A protein surface that mixes greasy side chains, exposed backbone and charged groups sets a binder several tasks at once. It has to cover the grease, replace the hydrogen bonds that water was making, and avoid burying a charge without a partner. The site here offers that mix across the helices, strands and loops of an OmpR/PhoB-type domain-containing protein from Oscillospiraceae. Everything said below about structures and binding comes from computational prediction, not measurement.

The target sequence: MQFKEGIDVKKIIVIKLDDPDDFFYNSILSLFSSHGADVKIITGDGTKISVAPELTIHQSERRVFSSDSEIILTRKEYDIFLYFIQNANQVLTFTQIYEHLWQEPDYGTGQEVVSHHVRSLRRKLQLDNRSSCRICSVRGIGYRFEKS

The starting design, a 69-residue minibinder: SNMAVLHISGREIAEVLGSERAAEEIEREIERRAEEMGYEYFQEDTLEDALRYAREEGLPPLIVELSPQ

Predicted starting complex, target first:
Amino acid sequence: MQFKEGIDVKKIIVIKLDDPDDFFYNSILSLFSSHGADVKIITGDGTKISVAPELTIHQSERRVFSSDSEIILTRKEYDIFLYFIQNANQVLTFTQIYEHLWQEPDYGTGQEVVSHHVRSLRRKLQLDNRSSCRICSVRGIGYRFEKS
Amino acid sequence: SNMAVLHISGREIAEVLGSERAAEEIEREIERRAEEMGYEYFQEDTLEDALRYAREEGLPPLIVELSPQ
């Protein structure tokens, strides 16, 4: 079973300047429809995920903010964090996380590699200082991202 | 006046449509239609770069989501 279907939707940005009747936008919509794709407009809230009162992901920019301060994550740290959020309150095994993010089979190093990145992620996000979300270790199995 | 069309990723289109050829056709057609309508077309490699460019140019982004029918 593949776990990609919940995140297979892609975002495409069309910047319009001086398109008052949406002529260009409607032309592109028609083009995609004729090729078997649906286009849906995402408002500003659709690109920002409020993880906690002061913790926000700007998904279109792949940036994370604590209030107005950016938290600098590596590419892997960001990808793991987004994966956790998309599967909030569900246990993800070390192997599931590893194979999803590294796109290769877990030959026995998945737990060590994943745990290293999660440790760094926890520190950078300062999760010990937040009461509304956390990354919980499920001993011997994996992790669960919890938000209340 | 300047018109900007934000990048549409061929890889993401191909993944949604299941066809790299269809994605290439769509990208070419978007560029052709932009030119015919007098729009300046910009293509960036990533969504992040495209949004940064739009912000620097003061362009209002329209964010859309693609999904297979």

Each variant is built on the running best and compared with it, beginning with the starting design.

What happens with I30->K/L51->I, in the binder's second and third helices? The calculation disfavors the pair and cannot place the binder reliably. Binder I30 normally rests against target I28 and F32, while L51 only grazes target S60. Putting a charge against that oily patch is the likelier problem, though the mutations are not tested separately.

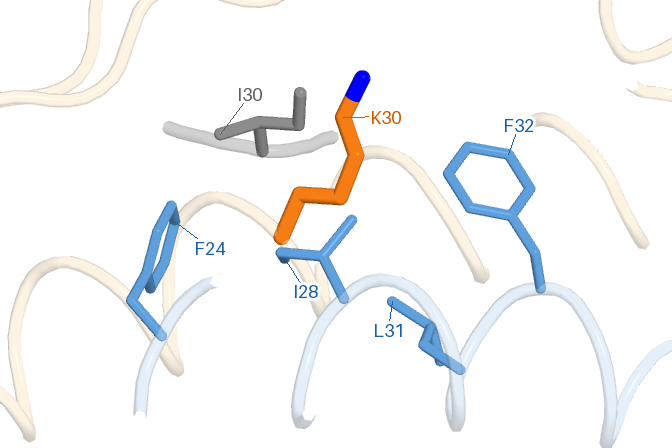
I30->K near target F24, I28, L31 and F32, with the old side chain gray, the new one orange and target residues blue. Each close-up shows one of several predicted models, with close polar atoms joined by dashes; the discussion ignores those that don't recur across predictions.

How does L17->R/L66->S fare, in the first helix and third strand? It is disfavored, with no dependable binding arrangement. Binder L17 had covered target H35 and A37, and L66 had touched target F32 and V39 while forming a backbone hydrogen bond with K10. Both replacements are polar, so either could spoil a nonpolar contact.

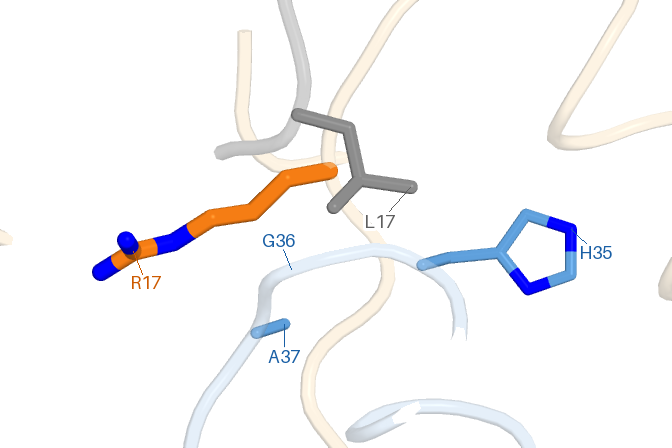
L17->R beside target H35, G36 and A37.

What about A34->K, in the second helix? This mutation is disfavored by the calculation, and the docking becomes uncertain. The binder's alanine sits against target F24. A long, charged lysine probably fits poorly where a methyl group meets an aromatic ring.

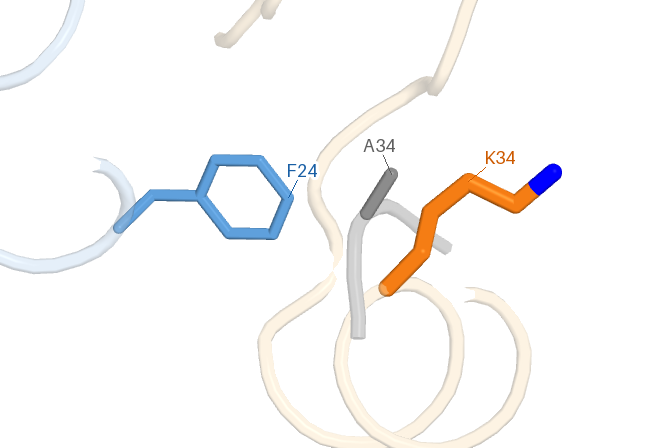
A34->K beside target F24.

What comes of P60->W/S67->Y, in a loop and the third strand? The calculation is indifferent, although the binder shifts. Its P60 had brushed target I15, K16 and L17, and the tryptophan finds no lasting partner. Binder Y67 keeps the serine's backbone hydrogen bond to target D38 and also leans on K40, without a net benefit.

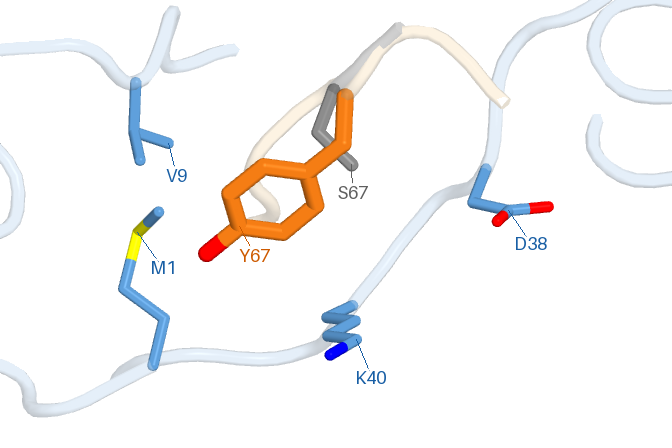
S67->Y with target V9, D38 and K40.

Does A4->M, in the first strand, make a difference? It is neither favored nor disfavored. The alanine only skims target K16 and L17, whereas methionine reaches target F24. Meanwhile binder V5 takes over the contact with target I15 from L6 and adds a backbone hydrogen bond to it, so the strand seems to trade one arrangement for another.

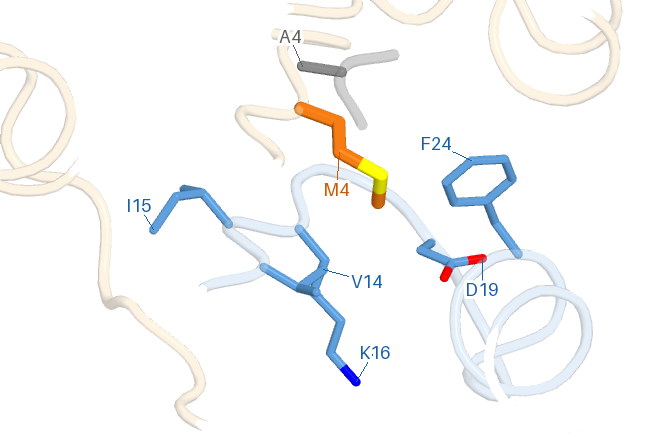
A4->M among target I15, K16, D19 and F24.

How is Y39->E received, in the loop after the second helix? The calculation disfavors it and settles on no clear complex. The binder's tyrosine had lain against target F24 and hydrogen-bonded to D19. Glutamate removes the ring and brings a negative charge toward that aspartate, and both effects could hurt.

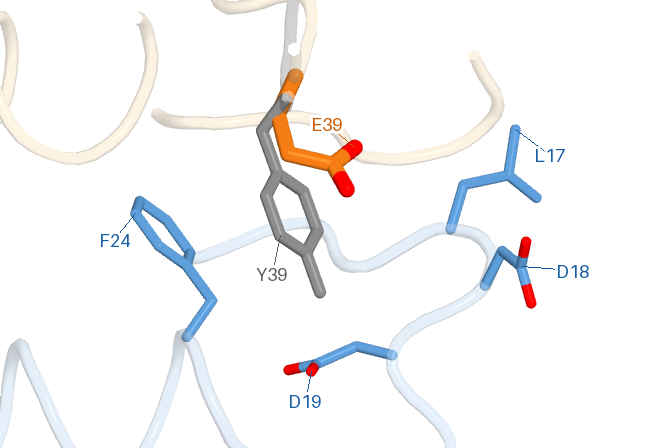
Y39->E near target L17, D18, D19 and F24.

And A4->E/I13->F, in the first strand and first helix? This variant is disfavored, again without a trustworthy placement. Binder A4 had little contact with the target, while I13 met target F32. Position 4 tolerates methionine, so size alone is an unlikely culprit there, but the new charge or a crowded ring at 13 could be responsible.

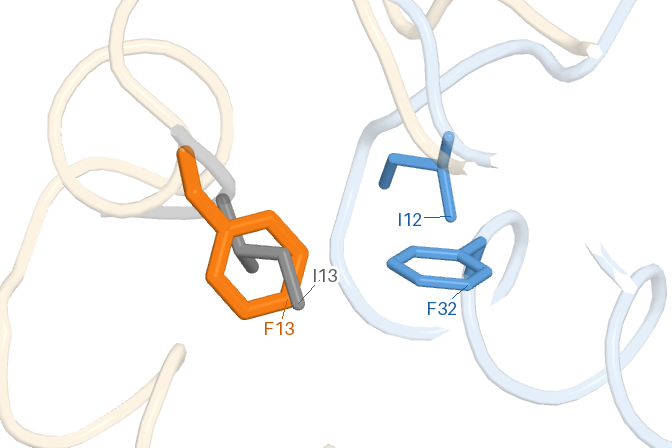
I13->F beside target I12 and F32.

What does I8->E do in the first strand? The calculation rates it about level with the running best. The binder's isoleucine hardly meets target I12 and I13, and the glutamate just grazes target K10, with no salt bridge. Binder L6 loses its contact with target I15, but position 8 apparently has little to lose in this arrangement.

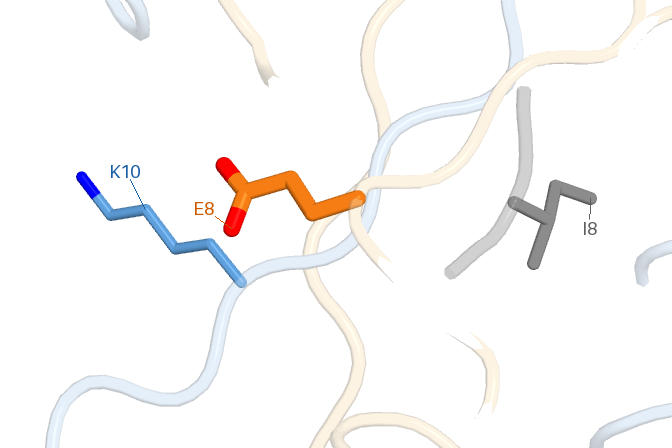
I8->E near target K10.

Where does M3->F/L66->I land, in the first and third strands? The result is a draw. Binder residue 3 stays at the fringe near target L17. I66 keeps the contact with target F32 but gives up V39 and the backbone bond to K10, which suggests those two are dispensable here.

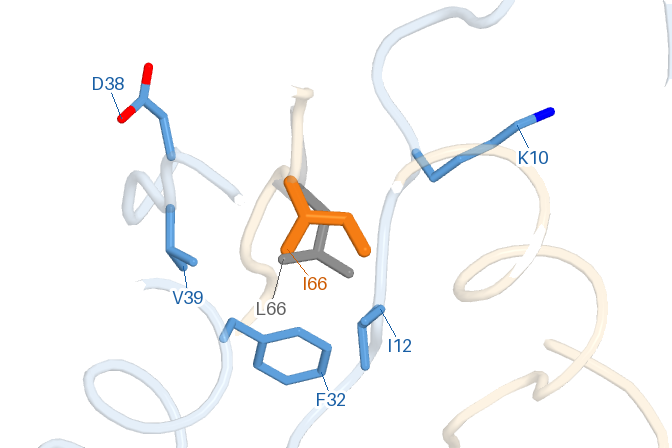
L66->I with target K10, F32 and V39.

What follows from I26->L/L59->W, in the second helix and a loop? The pair is disfavored by the calculation, leaving the binder's position unresolved. Binder I26 had nestled among target L31, F32 and H35, and L59 had touched target L17. Both replacements remain hydrophobic, which points to shape or bulk, though it is unclear at which position.

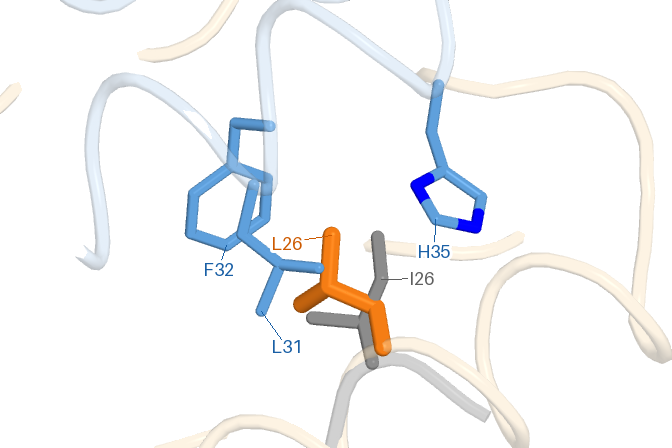
I26->L among target L31, F32 and H35.

How about A54->R, in the third helix? The calculation disfavors it, and no convincing complex emerges. This binder alanine has no consistent contact with the target, so lost contacts do not explain the result. Arginine may disturb the binder's own fold.

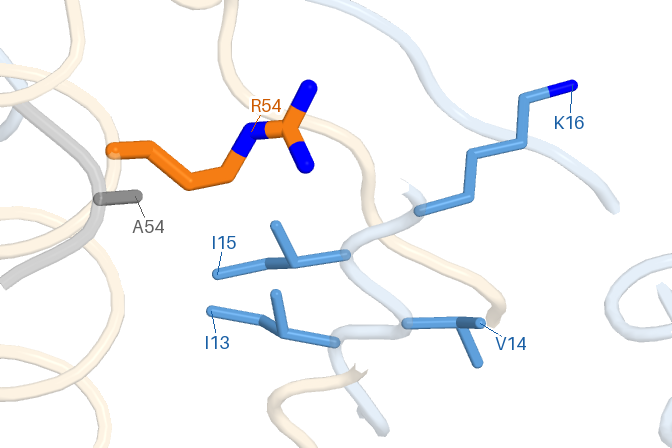
A54->R with target I13, V14, I15 and K16.

What is the effect of L17->S/L62->D, in the first helix and third strand? It is disfavored, with the docking left in doubt. The binder's L17 had met target H35 and A37, and its L62 had rested on target Y25 and I41. Aspartate is costly to bury against such residues, but serine also removes nonpolar surface, so neither can take the blame alone.

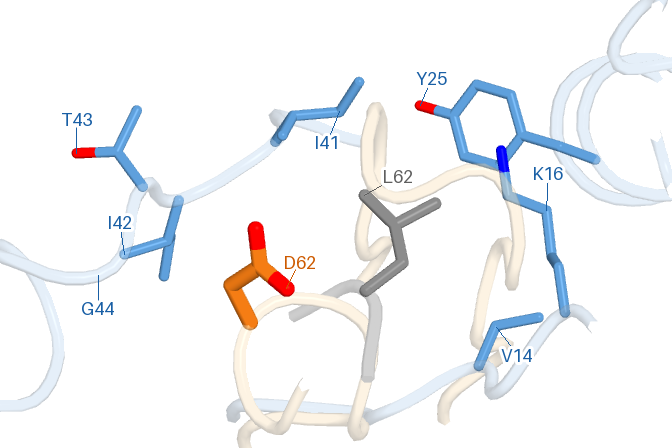
L62->D near target Y25, I41 and T43.

What does V64->W bring to the third strand? The calculation strongly favors it, and it becomes the running best. The binder's valine touched target V39 and I41. Tryptophan keeps both and extends to Y25 and I28, plausibly filling hydrophobic space between the target's strand and helix.

The binder also repositions. Its A4 and L6 form backbone hydrogen bonds with target L17 and I15, and M3 meets target K16. It gives up the contacts of its R33 with L31 and M37 with F24, along with the hydrogen bond from its Y39 to D19. The gain may owe as much to the new strand pairing as to the ring.

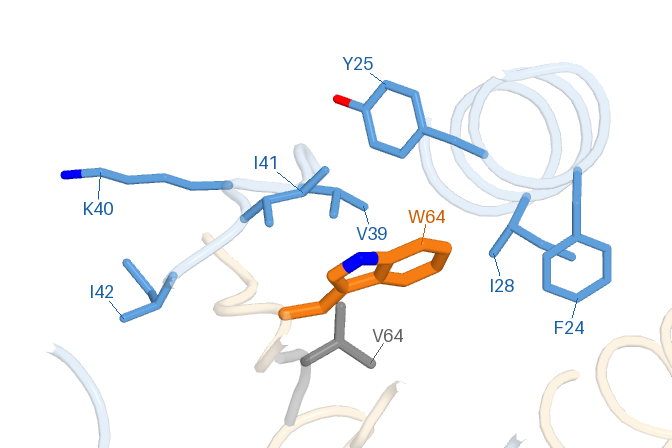
V64->W among target Y25, I28, V39 and I41.

With W64 carried forward, how does Q43->H in the second strand compare? The calculation has no real preference, so glutamine stays. Both side chains lie against target K11, and the histidine's added contact with target I13 brings no evident advantage.

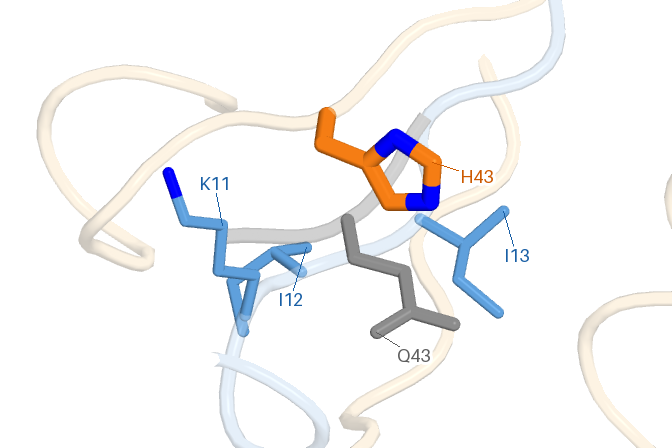
Q43->H beside target K11, I12 and I13.

What about Y41->F, on the same strand? This mutation is favored and joins the running best. The binder's tyrosine touched target I15, while phenylalanine also reaches target I7 and I13. Removing the hydroxyl probably lets the ring sit more comfortably among isoleucines, whose side chains offer no hydrogen bond. Binder R11, E20 and E27 also engage target V9 or I7, although L66 leaves target V39.

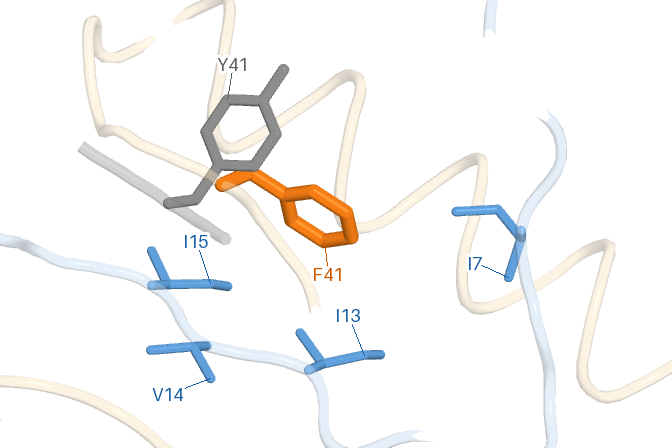
Y41->F among target I7, I13 and I15.

How does A34->V/S67->D turn out, in the second helix and third strand? The calculation strongly disfavors it. Binder V34 still touches target I15 and F24, as the alanine now does, but D67 loses the backbone bond to target D38 and lies against K40 instead. The binder's first strand also slips along its partner: A4 pairs with target I15 in place of L17, and L6 loses its backbone bond. Crowding at 34 would fit the lysine result, but repulsion between the two aspartates is also possible.

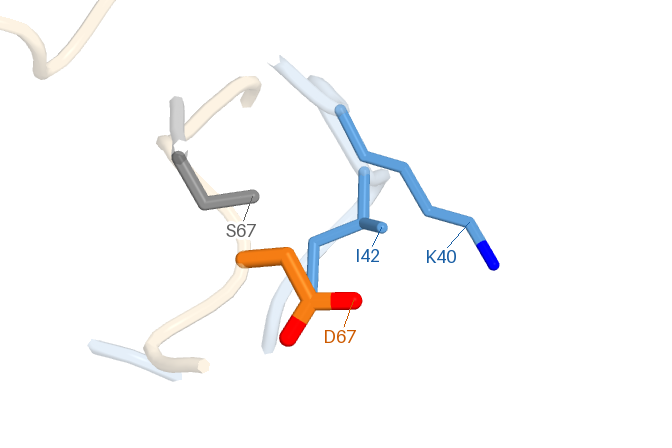
S67->D near target K40 and I42.

What happens with E27->M/W64->V, in the second helix and third strand? The pair is favored by the calculation and becomes the running best. Binder M27 touches the same target residues as the glutamate, I7, V9 and I13, and an uncharged side chain should suit them better. The restored V64 keeps only target V39.

Elsewhere, binder Q43 gains a hydrogen bond to the backbone of target G6 and a contact with I7, and L66 regains target V39. Binder R55 is no longer close to the like-charged target R62, while R33 and E48 lose contacts with target I28 and L82. Neither mutation can be credited alone, but the tryptophan is evidently not essential in this background.

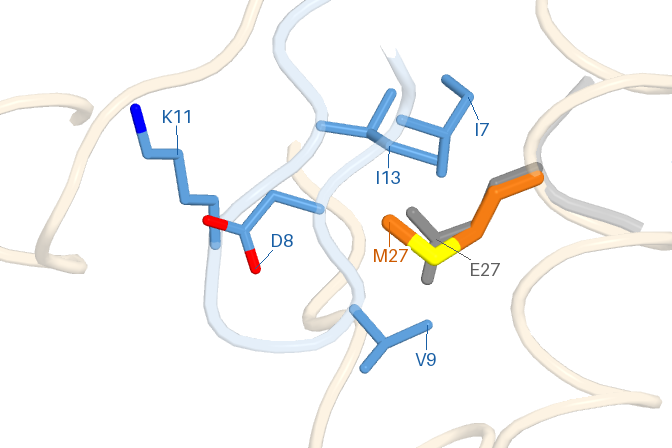
E27->M beside target I7, V9 and I13.

That variant is the best overall. It is strongly favored over the start and has a confidently predicted interface, yet differs only by E27->M/Y41->F.

The final sequence: SNMAVLHISGREIAEVLGSERAAEEIMREIERRAEEMGYEFFQEDTLEDALRYAREEGLPPLIVELSPQ

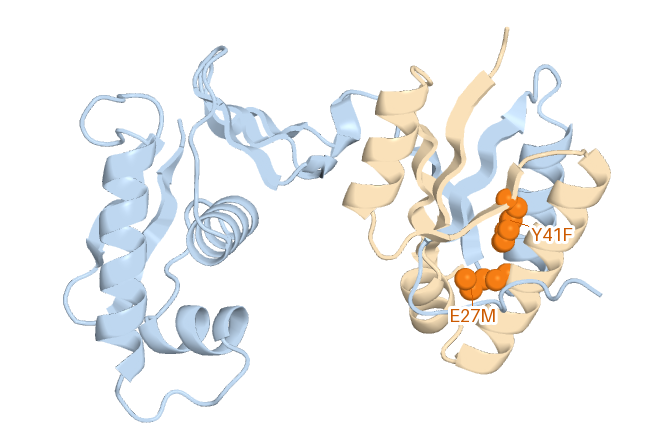
The final complex, with the target pale blue, the binder pale orange and side chains that differ from the start as orange spheres.

For this target, the predictions favor a binder that combines strand pairing with close hydrophobic cover. Backbone hydrogen bonds run from binder positions 4, 6, 8, 40, 42 and 44 to the target's I12 to L17 stretch, and from 63, 65 and 67 to its D38 to I42 stretch. Nonpolar side chains are preferred around target I7, V9, I13 and I15, with phenylalanine at binder 41 the clearest case and methionine at 27 a likely one.

The favored designs keep binder I13, I26 and I30 against target F32, a small alanine at 34 and an aromatic at 39 by target F24, and leucines at 17 and 62. Position 64 can take valine or tryptophan, depending on its surroundings. Charges fit where they find partners, as binder E31, E35, D45 and E57 do with target lysines. The predictions argue against charge at binder 34 and 39, arginine at 54 and mutations that accompany a slip in strand pairing. On the less certain evidence of paired mutations, they also discourage polar replacements at 17, 30 and 62.